# Fitting a nanobody to the helices of a MarR-type protein

How does a binder grip a surface where charged arginine and glutamate side chains lie among methionine, alanine and valine? The nonpolar groups benefit from being covered, while the charges need water or a polar partner. That is the problem at this largely helical site on the target, an HTH marR-type domain-containing protein from Actinomycetes.

Target sequence: MSTEPDPATSAWMSMRRLVLELHDRRAAVSEETGMSYLRVKALHRLMAGPLPMRELSAALMTDAPYTTVMVDDLEKRGLATRKVNPSDRRSKLVEITPAGRGVARKAEQVQSAPPTAIAALSQKDLATLERTLRRLVDDTAP

Starting nanobody: QVQLVESGGGLVQPGRSLRLSCAASGYAFYLFDMAWYRQAPGKQRELVASISSTYSTYYADSVKGRFTISRDNGKNTVYLQMNSLKPEDTAVYYCNVPWGDYWGQGTQVTVSS

Backbone model:
Amino acid sequence: MSTEPDPATSAWMSMRRLVLELHDRRAAVSEETGMSYLRVKALHRLMAGPLPMRELSAALMTDAPYTTVMVDDLEKRGLATRKVNPSDRRSKLVEITPAGRGVARKAEQVQSAPPTAIAALSQKDLATLERTLRRLVDDTAP
Amino acid sequence: QVQLVESGGGLVQPGRSLRLSCAASGYAFYLFDMAWYRQAPGKQRELVASISSTYSTYYADSVKGRFTISRDNGKNTVYLQMNSLKPEDTAVYYCNVPWGDYWGQGTQVTVSS
């Protein structure tokens, strides 16, 4: 019999299993949006403001040619556009469009919908869980 | 339901400062990015600054170095410190939750001699 993990390790392993395995929403997001999950991630990054192509490539952990193909497709779909970079005229800024923001919000709705198992918790257990997770999120803020 | 209430706008002379505040309620503020937009008469609404839930910031080039966005998750409030104000900063300033497409009603900032 393997050694039972301590409660902290068990909690962490359970969170990973819930989010990454039991309720992985990547396929649902792709189906809902009609495009690859990586394209959705690009829109997610652009919600915070325009990015140079190089920074977008780095954020997506992909190479420049693939990022260019992806941004071309997003432009064709009307979800992003390229603009002149006032800080560096040799690069273009990629900016999300209003339609792109709509798609990103829809994708976020799919990703953020609580699994039935969480929604079915008692109000007491749900309040405790939310309070504890909020504290953990706040403690890791810079 | 989500409510965003801006304050701190007004009429000021060029070179002066203003601090805008946006009090948020009705949602888990600490999980969401916040943004300030502005709209001058006859112009499109433009992103001025944003701050992520993990405190990463963005500034439009026109305000970089003069404006500072910040947040206080304990007070559910986002701020825009606006220094060295110029007439071209004159606009209605809106607080925004980008992910929920929620907007405040705006606060007027007028920079004029």

All structures and binding outcomes here are predictions, with no affinity measurement behind them. Residues are numbered sequentially along each chain, not by an antibody scheme. Every replacement is made in the nanobody, and each design is compared with the parent, the best design so far.

## 1. Thr54Ser and Pro98Ile

What happens when Thr54Ser in CDR2 is combined with Pro98Ile in CDR3?

Prediction: Binding is about the same, and the parent stays. Ile98 keeps proline's backbone hydrogen bond to target Arg105 and adds packing against target Met47. Position 54 only grazes target Pro142 either way, while binder Tyr55 loses contact with target Ala141. Gain and loss may cancel.

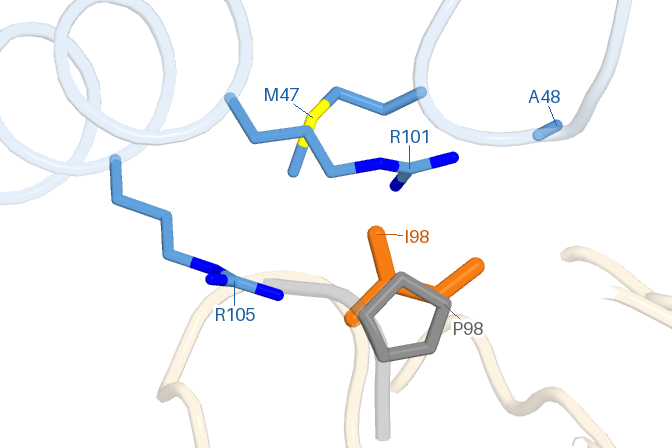
Pro98Ile, with the old side chain gray, the new one orange, and target Met47, Ala48, Arg101 and Arg105 blue. Dashes in these pictures mark polar contacts in a single prediction; only those that persist from model to model count as bonds in the text.

## 2. Tyr30His and Thr54Trp

How does the nanobody fare with Tyr30His in CDR1 and Thr54Trp in CDR2?

Prediction: It binds more weakly. His30 still lies against target Arg134 and Val137, but hydrogen-bonds to Arg134 where tyrosine reaches target Glu130. Trp54, for all its bulk, only skims target Pro142. The smaller ring at 30 may cover this helix less well, though neither replacement is tested alone.

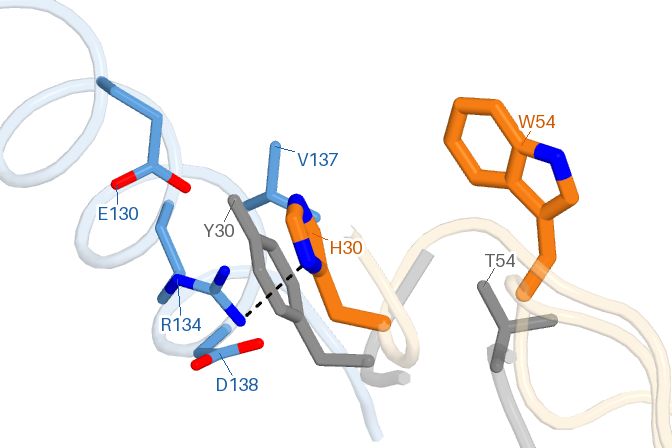
Tyr30His and Thr54Trp, with target Glu130, Arg134, Val137 and Asp138.

## 3. Ser50Thr and Asp101Glu

Ser50Thr in CDR2 and Asp101Glu in CDR3 each add one carbon. What follows?

Prediction: Binding is far weaker. In the parent, Ser50 hydrogen-bonds to the backbone of target Ala48, and Asp101 forms a salt bridge with target Arg105. The variant cannot be placed reliably, so its contacts are unknown. An added branch or a longer reach could upset either interaction.

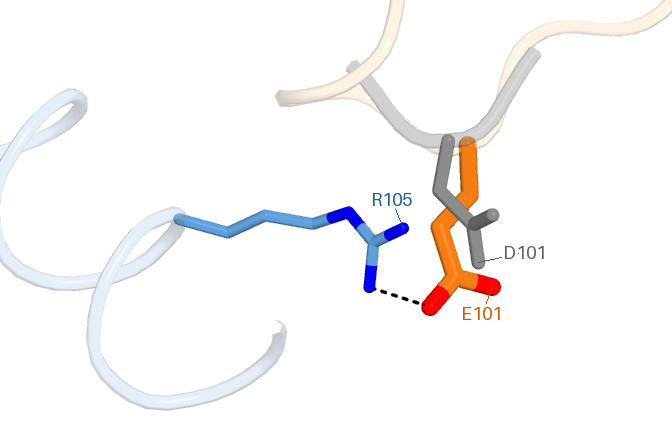
Asp101Glu beside target Arg105.

## 4. Tyr55Glu and Gly100Ala

What comes of Tyr55Glu in CDR2 together with Gly100Ala in CDR3?

Prediction: The pair weakens binding. Tyr55 rests against target Ala141 and Pro142, whereas Glu55 finds no lasting partner. Position 100 only brushes target Arg105, before and after. A carboxylate is probably a poor substitute for a ring beside these nonpolar residues, although alanine may also constrain CDR3.

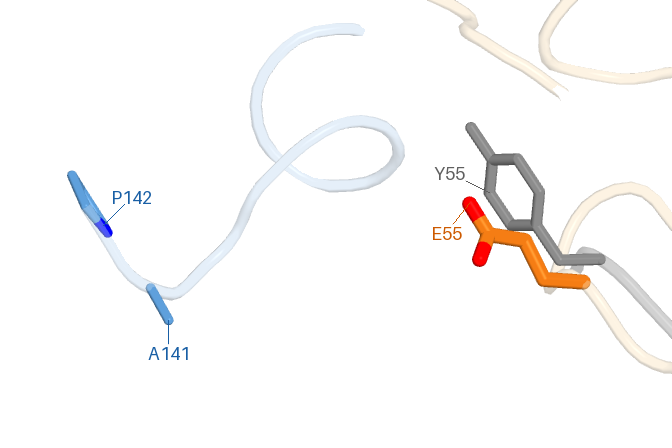
Tyr55Glu with target Ala141 and Pro142.

## 5. Tyr30Gln and Tyr58His

Where do Tyr30Gln in CDR1 and Tyr58His in CDR2 take the design?

Prediction: Binding becomes much weaker, with no dependable model of the complex. The parent's Tyr30 meets target Glu130, Arg134 and Val137, and its Tyr58 covers target Gly49 and Pro50. Broad aromatic faces suit glycine and proline, so smaller polar groups may sacrifice packing there, at position 30, or at both.

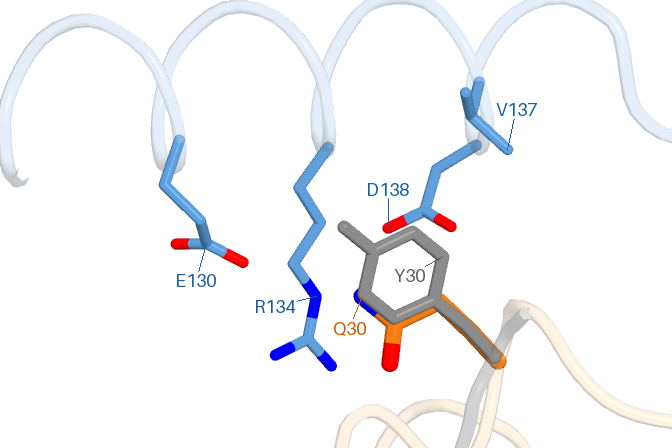
Tyr30Gln laid onto the parent's pose, with target Glu130, Arg134, Val137 and Asp138.

## 6. Thr54Met and Asp101Tyr

What if Thr54Met accompanies Asp101Tyr, which exchanges a CDR3 charge for a ring?

Prediction: Weaker binding results. Tyr101 still lies along target Arg105, but a hydrogen bond takes the place of the salt bridge. Met54 remains marginal at target Pro142, and binder Asn73 gains a backbone hydrogen bond with target Arg134. Lost charge pairing is a plausible cause.

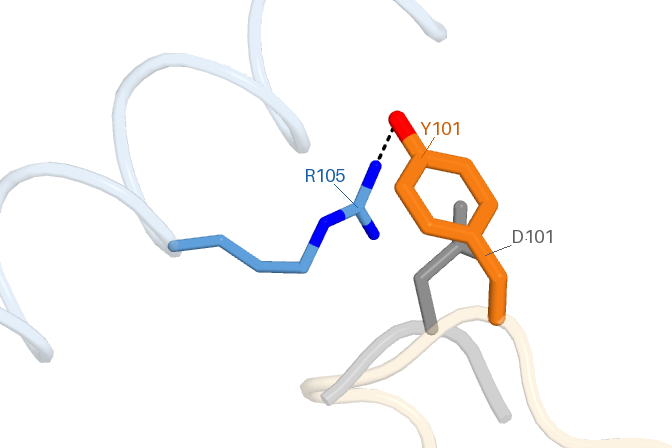
Asp101Tyr beside target Arg105.

## 7. Pro98Ile and Trp99Phe

How does CDR3 take the neighboring replacements Pro98Ile and Trp99Phe?

Prediction: Binding is stronger, and this design becomes the parent. Ile98 adds contact with target Met47 and retains the backbone hydrogen bond to target Arg105. Phe99 keeps tryptophan's contacts with target His44, Met47 and Glu108, but not Ala104. The two hydrophobic side chains may fit well together around the methionine. Design 1 suggests that isoleucine is not enough, but phenylalanine is never tested alone.

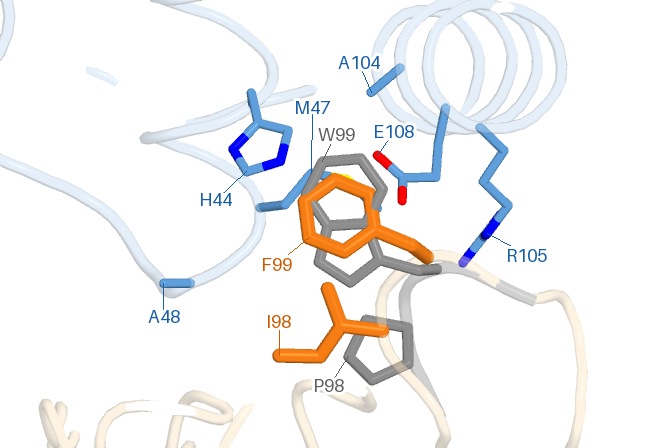
Pro98Ile and Trp99Phe among target His44, Met47, Ala104, Arg105 and Glu108.

## 8. Ile98Leu

What does Ile98Leu, a swap between isomers, do in CDR3?

Prediction: It makes binding weaker, so isoleucine stays. Leu98 touches target Met47 and Ala48, but the backbone hydrogen bond to target Arg105 disappears. Proline and isoleucine both restrict the backbone and both keep that bond, suggesting that moving the branch outward lets the loop settle differently.

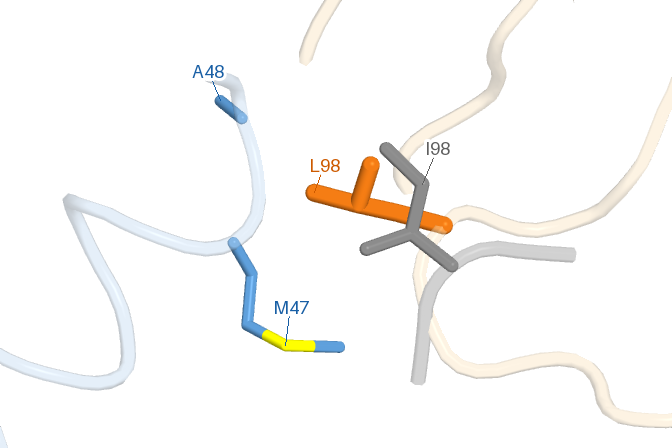
Ile98Leu with target Met47 and Ala48.

## 9. Asp33Tyr

What is the effect of Asp33Tyr in CDR1?

Prediction: Binding strengthens, and Tyr33 is carried forward. Aspartate has no persistent target contact here, while tyrosine settles against target His44. Binder Ser50 also gains packing against target Ala48. This replacement alone accounts for the gain, probably because the ring spans a gap that the short carboxylate leaves open.

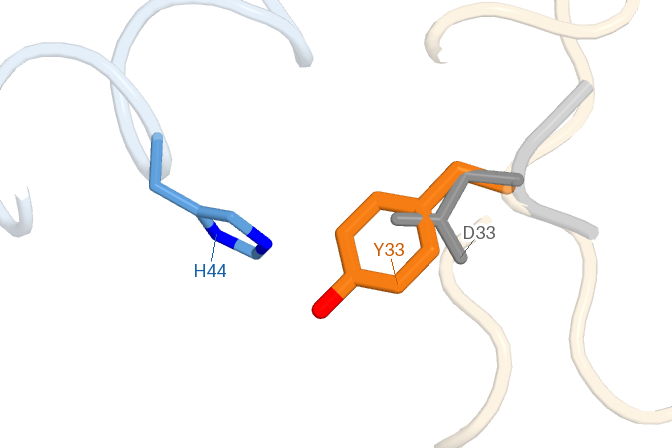
Asp33Tyr beside target His44.

## 10. Ser50Gly and Phe99Tyr

Ser50Gly removes a CDR2 side chain, and Phe99Tyr adds a hydroxyl in CDR3. What is the net result?

Prediction: Far weaker binding, with no trustworthy bound arrangement. Glycine cannot supply serine's side-chain hydrogen bond to target Ala48. Tyrosine brings a polar group to where Phe99 nestles among target His44, Met47 and Glu108. Either change could be responsible.

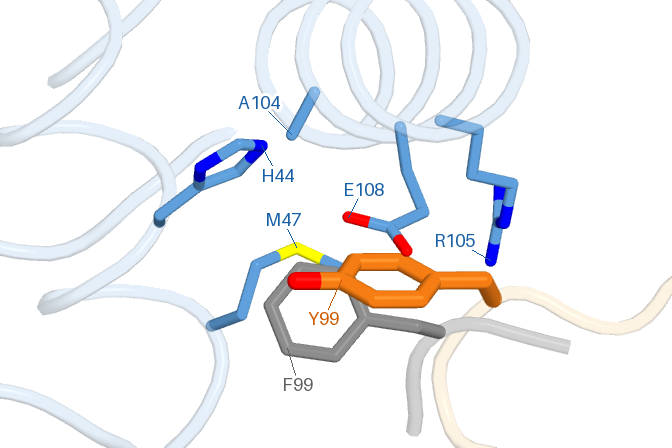
Phe99Tyr with target His44, Met47, Ala104, Arg105 and Glu108.

## 11. Tyr27Phe and Ile98Leu

What happens when Tyr27Phe in CDR1 joins Ile98Leu?

Prediction: This design binds much more weakly. Phe27 loses tyrosine's contact with target Glu130, and Leu98 stays on target Met47 but again lacks the bond to target Arg105. Binder Asn73 gains a backbone hydrogen bond with target Arg134. The drop exceeds that of design 8, hinting that the Tyr27 hydroxyl matters, although the parents differ.

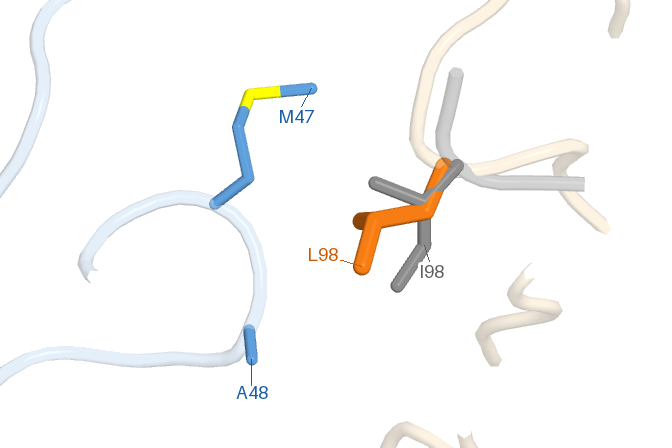
Ile98Leu near target Met47 and Ala48.

## 12. Ile98Ser and Phe99Ile

How do Ile98Ser and Phe99Ile play out in CDR3?

Prediction: Binding weakens sharply. Ser98 hardly reaches isoleucine's partners, target Met47 and Arg105. Ile99 keeps target Glu108 but loses His44 and Met47, and binder Tyr27 leaves target Glu130. New contacts from binder Tyr33, Tyr37 and Asn73 to target Ala48, Arg101 and Arg134, respectively, do not compensate. Uncovering the methionine is a likely cost.

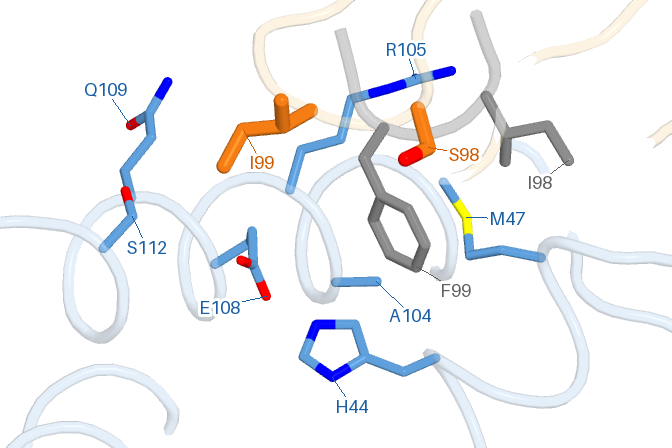
Ile98Ser and Phe99Ile, with target residues including His44, Met47, Arg105 and Glu108.

## 13. Tyr30Lys

What does Tyr30Lys do by bringing a positive charge to CDR1?

Prediction: Binding is far weaker. Lys30 gives up target Glu130, Arg134 and Val137 to lie against target Asp138 and hydrogen-bond to its backbone. The effects spread: binder Tyr33 leaves target His44, and binder Ile98 loses its bond to target Arg105, as both pick up target Ala48. The tyrosine ring thus seems to help position the whole nanobody.

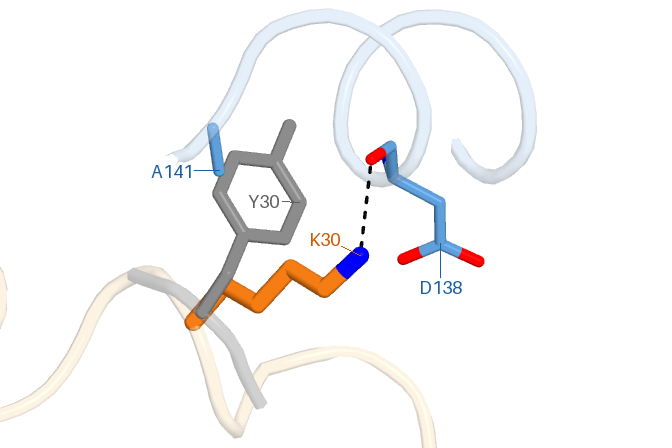
Tyr30Lys, with the parent laid onto the new pose, near target Asp138 and Ala141.

## 14. Gly100Leu

How does the design respond to Gly100Leu in CDR3?

Prediction: Binding is essentially unchanged, and glycine stays. Neither residue holds a contact with the target. Although both its neighbors sit in the interface, position 100 apparently has room for a side chain and little for it to grip.

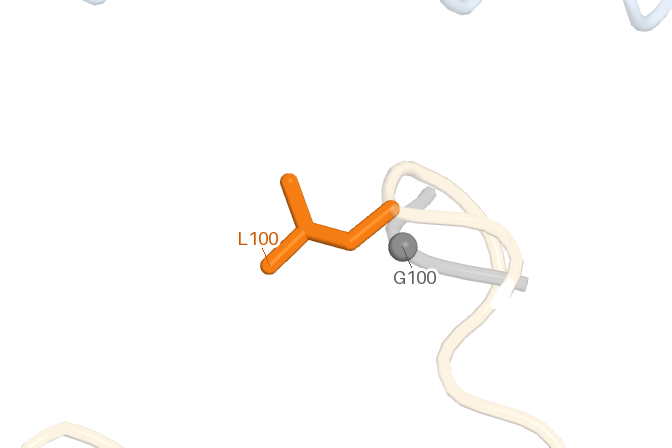
Gly100Leu, with no target residue close enough to draw.

## 15. Tyr58Leu and Phe99Tyr

What should we expect from Tyr58Leu in CDR2 paired with Phe99Tyr?

Prediction: Much weaker binding, and the nanobody's placement becomes uncertain. Leucine lacks the flat face that Tyr58 presents to target Gly49 and Pro50, while Tyr99 alters the ring beside target His44, Met47 and Glu108. Phe99Tyr is shared with design 10, but each time its companion could explain the loss.

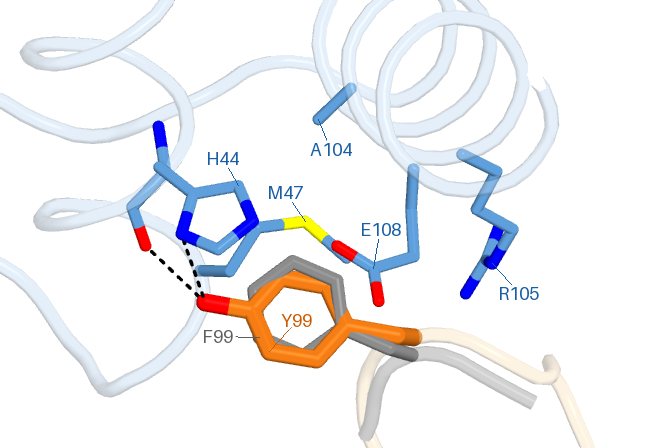
Phe99Tyr amid target His44, Met47, Ala104, Arg105 and Glu108.

## 16. Ala28Gly and Ser52Thr

Ala28Gly takes a methyl group from CDR1, and Ser52Thr adds one to CDR2. Where does that leave binding?

Prediction: It is stronger, and both replacements enter the parent. Position 28 stays out of contact, and Thr52 just grazes target Arg45 and Ala48, where serine has no regular partner. Binder Tyr33 gains a hydrogen bond to target His44 and contact with Ala48, and binder Phe99 reaches target Ala104. Meanwhile, binder Tyr30 loses its bond to target Glu130, and binder Tyr55 leaves target Ala141. Direct contacts explain little here, so the gain may come from the loops resettling.

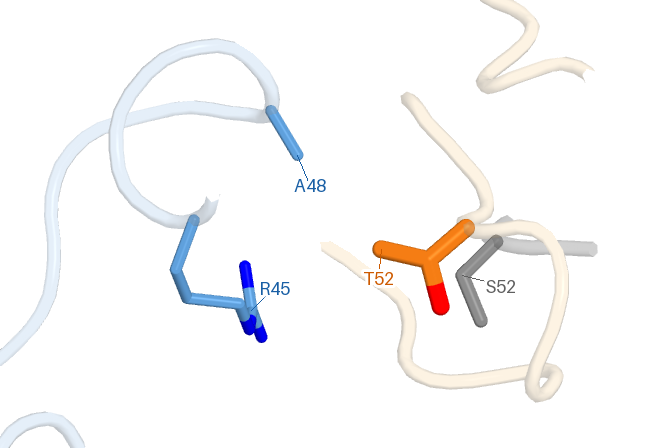
Ser52Thr with target Arg45 and Ala48.

## 17. Ser50Phe and Tyr58Trp

What follows when Ser50Phe and Tyr58Trp enlarge the aromatic surface of CDR2?

Prediction: Binding turns far weaker, and no convincing complex emerges. Phenylalanine cannot reproduce serine's hydrogen bond to the backbone of target Ala48 and may crowd that close approach. Tryptophan may also fit target Gly49 and Pro50 less neatly than tyrosine.

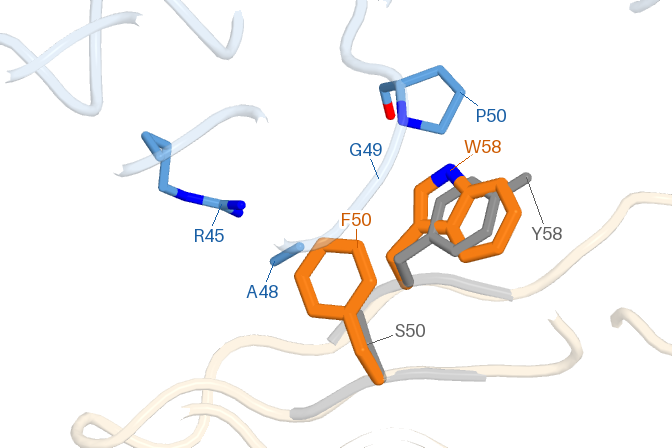
Ser50Phe and Tyr58Trp laid onto the parent's pose, with target Arg45, Ala48, Gly49 and Pro50.

## 18. Thr54Asp

What does a negative charge in CDR2 do, introduced by Thr54Asp?

Prediction: Binding holds roughly level, and the parent is kept. Neither threonine nor aspartate engages the target consistently, so the charge probably stays in water at little cost.

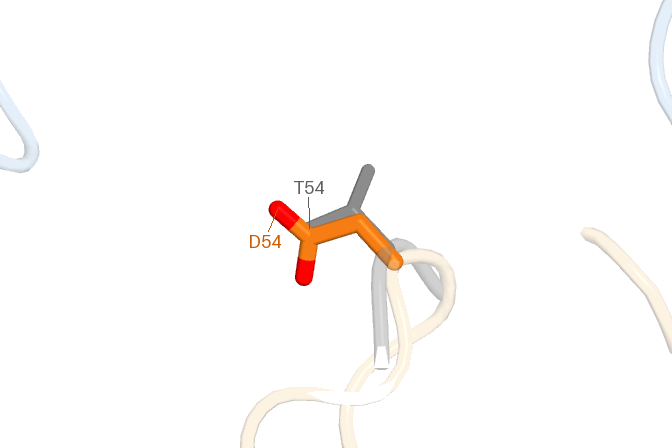
Thr54Asp, with no target residue near enough to show.

## What this target wants from a binder

The best design is design 16, carrying Ala28Gly, Asp33Tyr, Ser52Thr, Pro98Ile and Trp99Phe. Its predicted binding is far stronger than that of the starting nanobody, and its interface is modelled with confidence.

Final sequence: QVQLVESGGGLVQPGRSLRLSCAASGYGFYLFYMAWYRQAPGKQRELVASITSTYSTYYADSVKGRFTISRDNGKNTVYLQMNSLKPEDTAVYYCNVIFGDYWGQGTQVTVSS

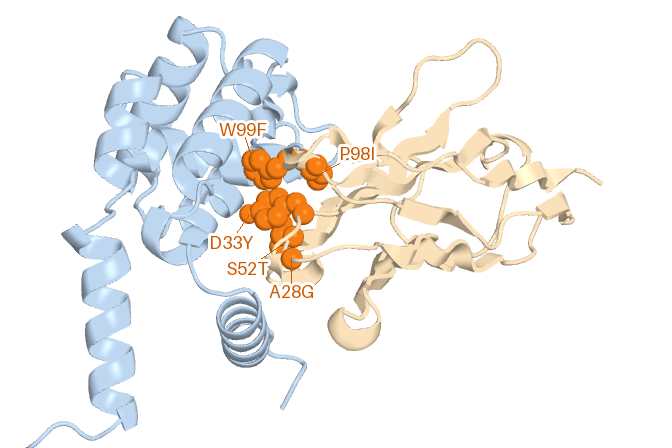
The final complex, with the target pale blue, the nanobody pale orange, and side chains that differ from the start as orange spheres.

The predictions favor closely fitted cover for target His44, Met47 and Ala48. On the binder, that means tyrosine at 33, phenylalanine at 99, and isoleucine at 98, which combines packing with a backbone hydrogen bond to target Arg105. Binder Asp101 pairs with that arginine's charge.

Where the target helix turns into the Gly49 and Pro50 loop, they favor the binder's small, hydrogen-bonding Ser50 and flat Tyr58. Along the target stretch from Glu130 to Asp138, they favor binder tyrosines at 27 and 30, with framework Asn73 hydrogen-bonding to target Asp138. Binder Gly28 and Thr52 are favored as a pair, while positions 54 and 100 appear tolerant.

The clearest replacements to avoid are lysine at 30 and leucine at 98, each of which weakens predicted binding alone. The predictions also disfavor changing binder Tyr27, Ser50, Tyr55, Tyr58 or Asp101, and placing tyrosine or isoleucine at 99, though that evidence comes only from paired replacements.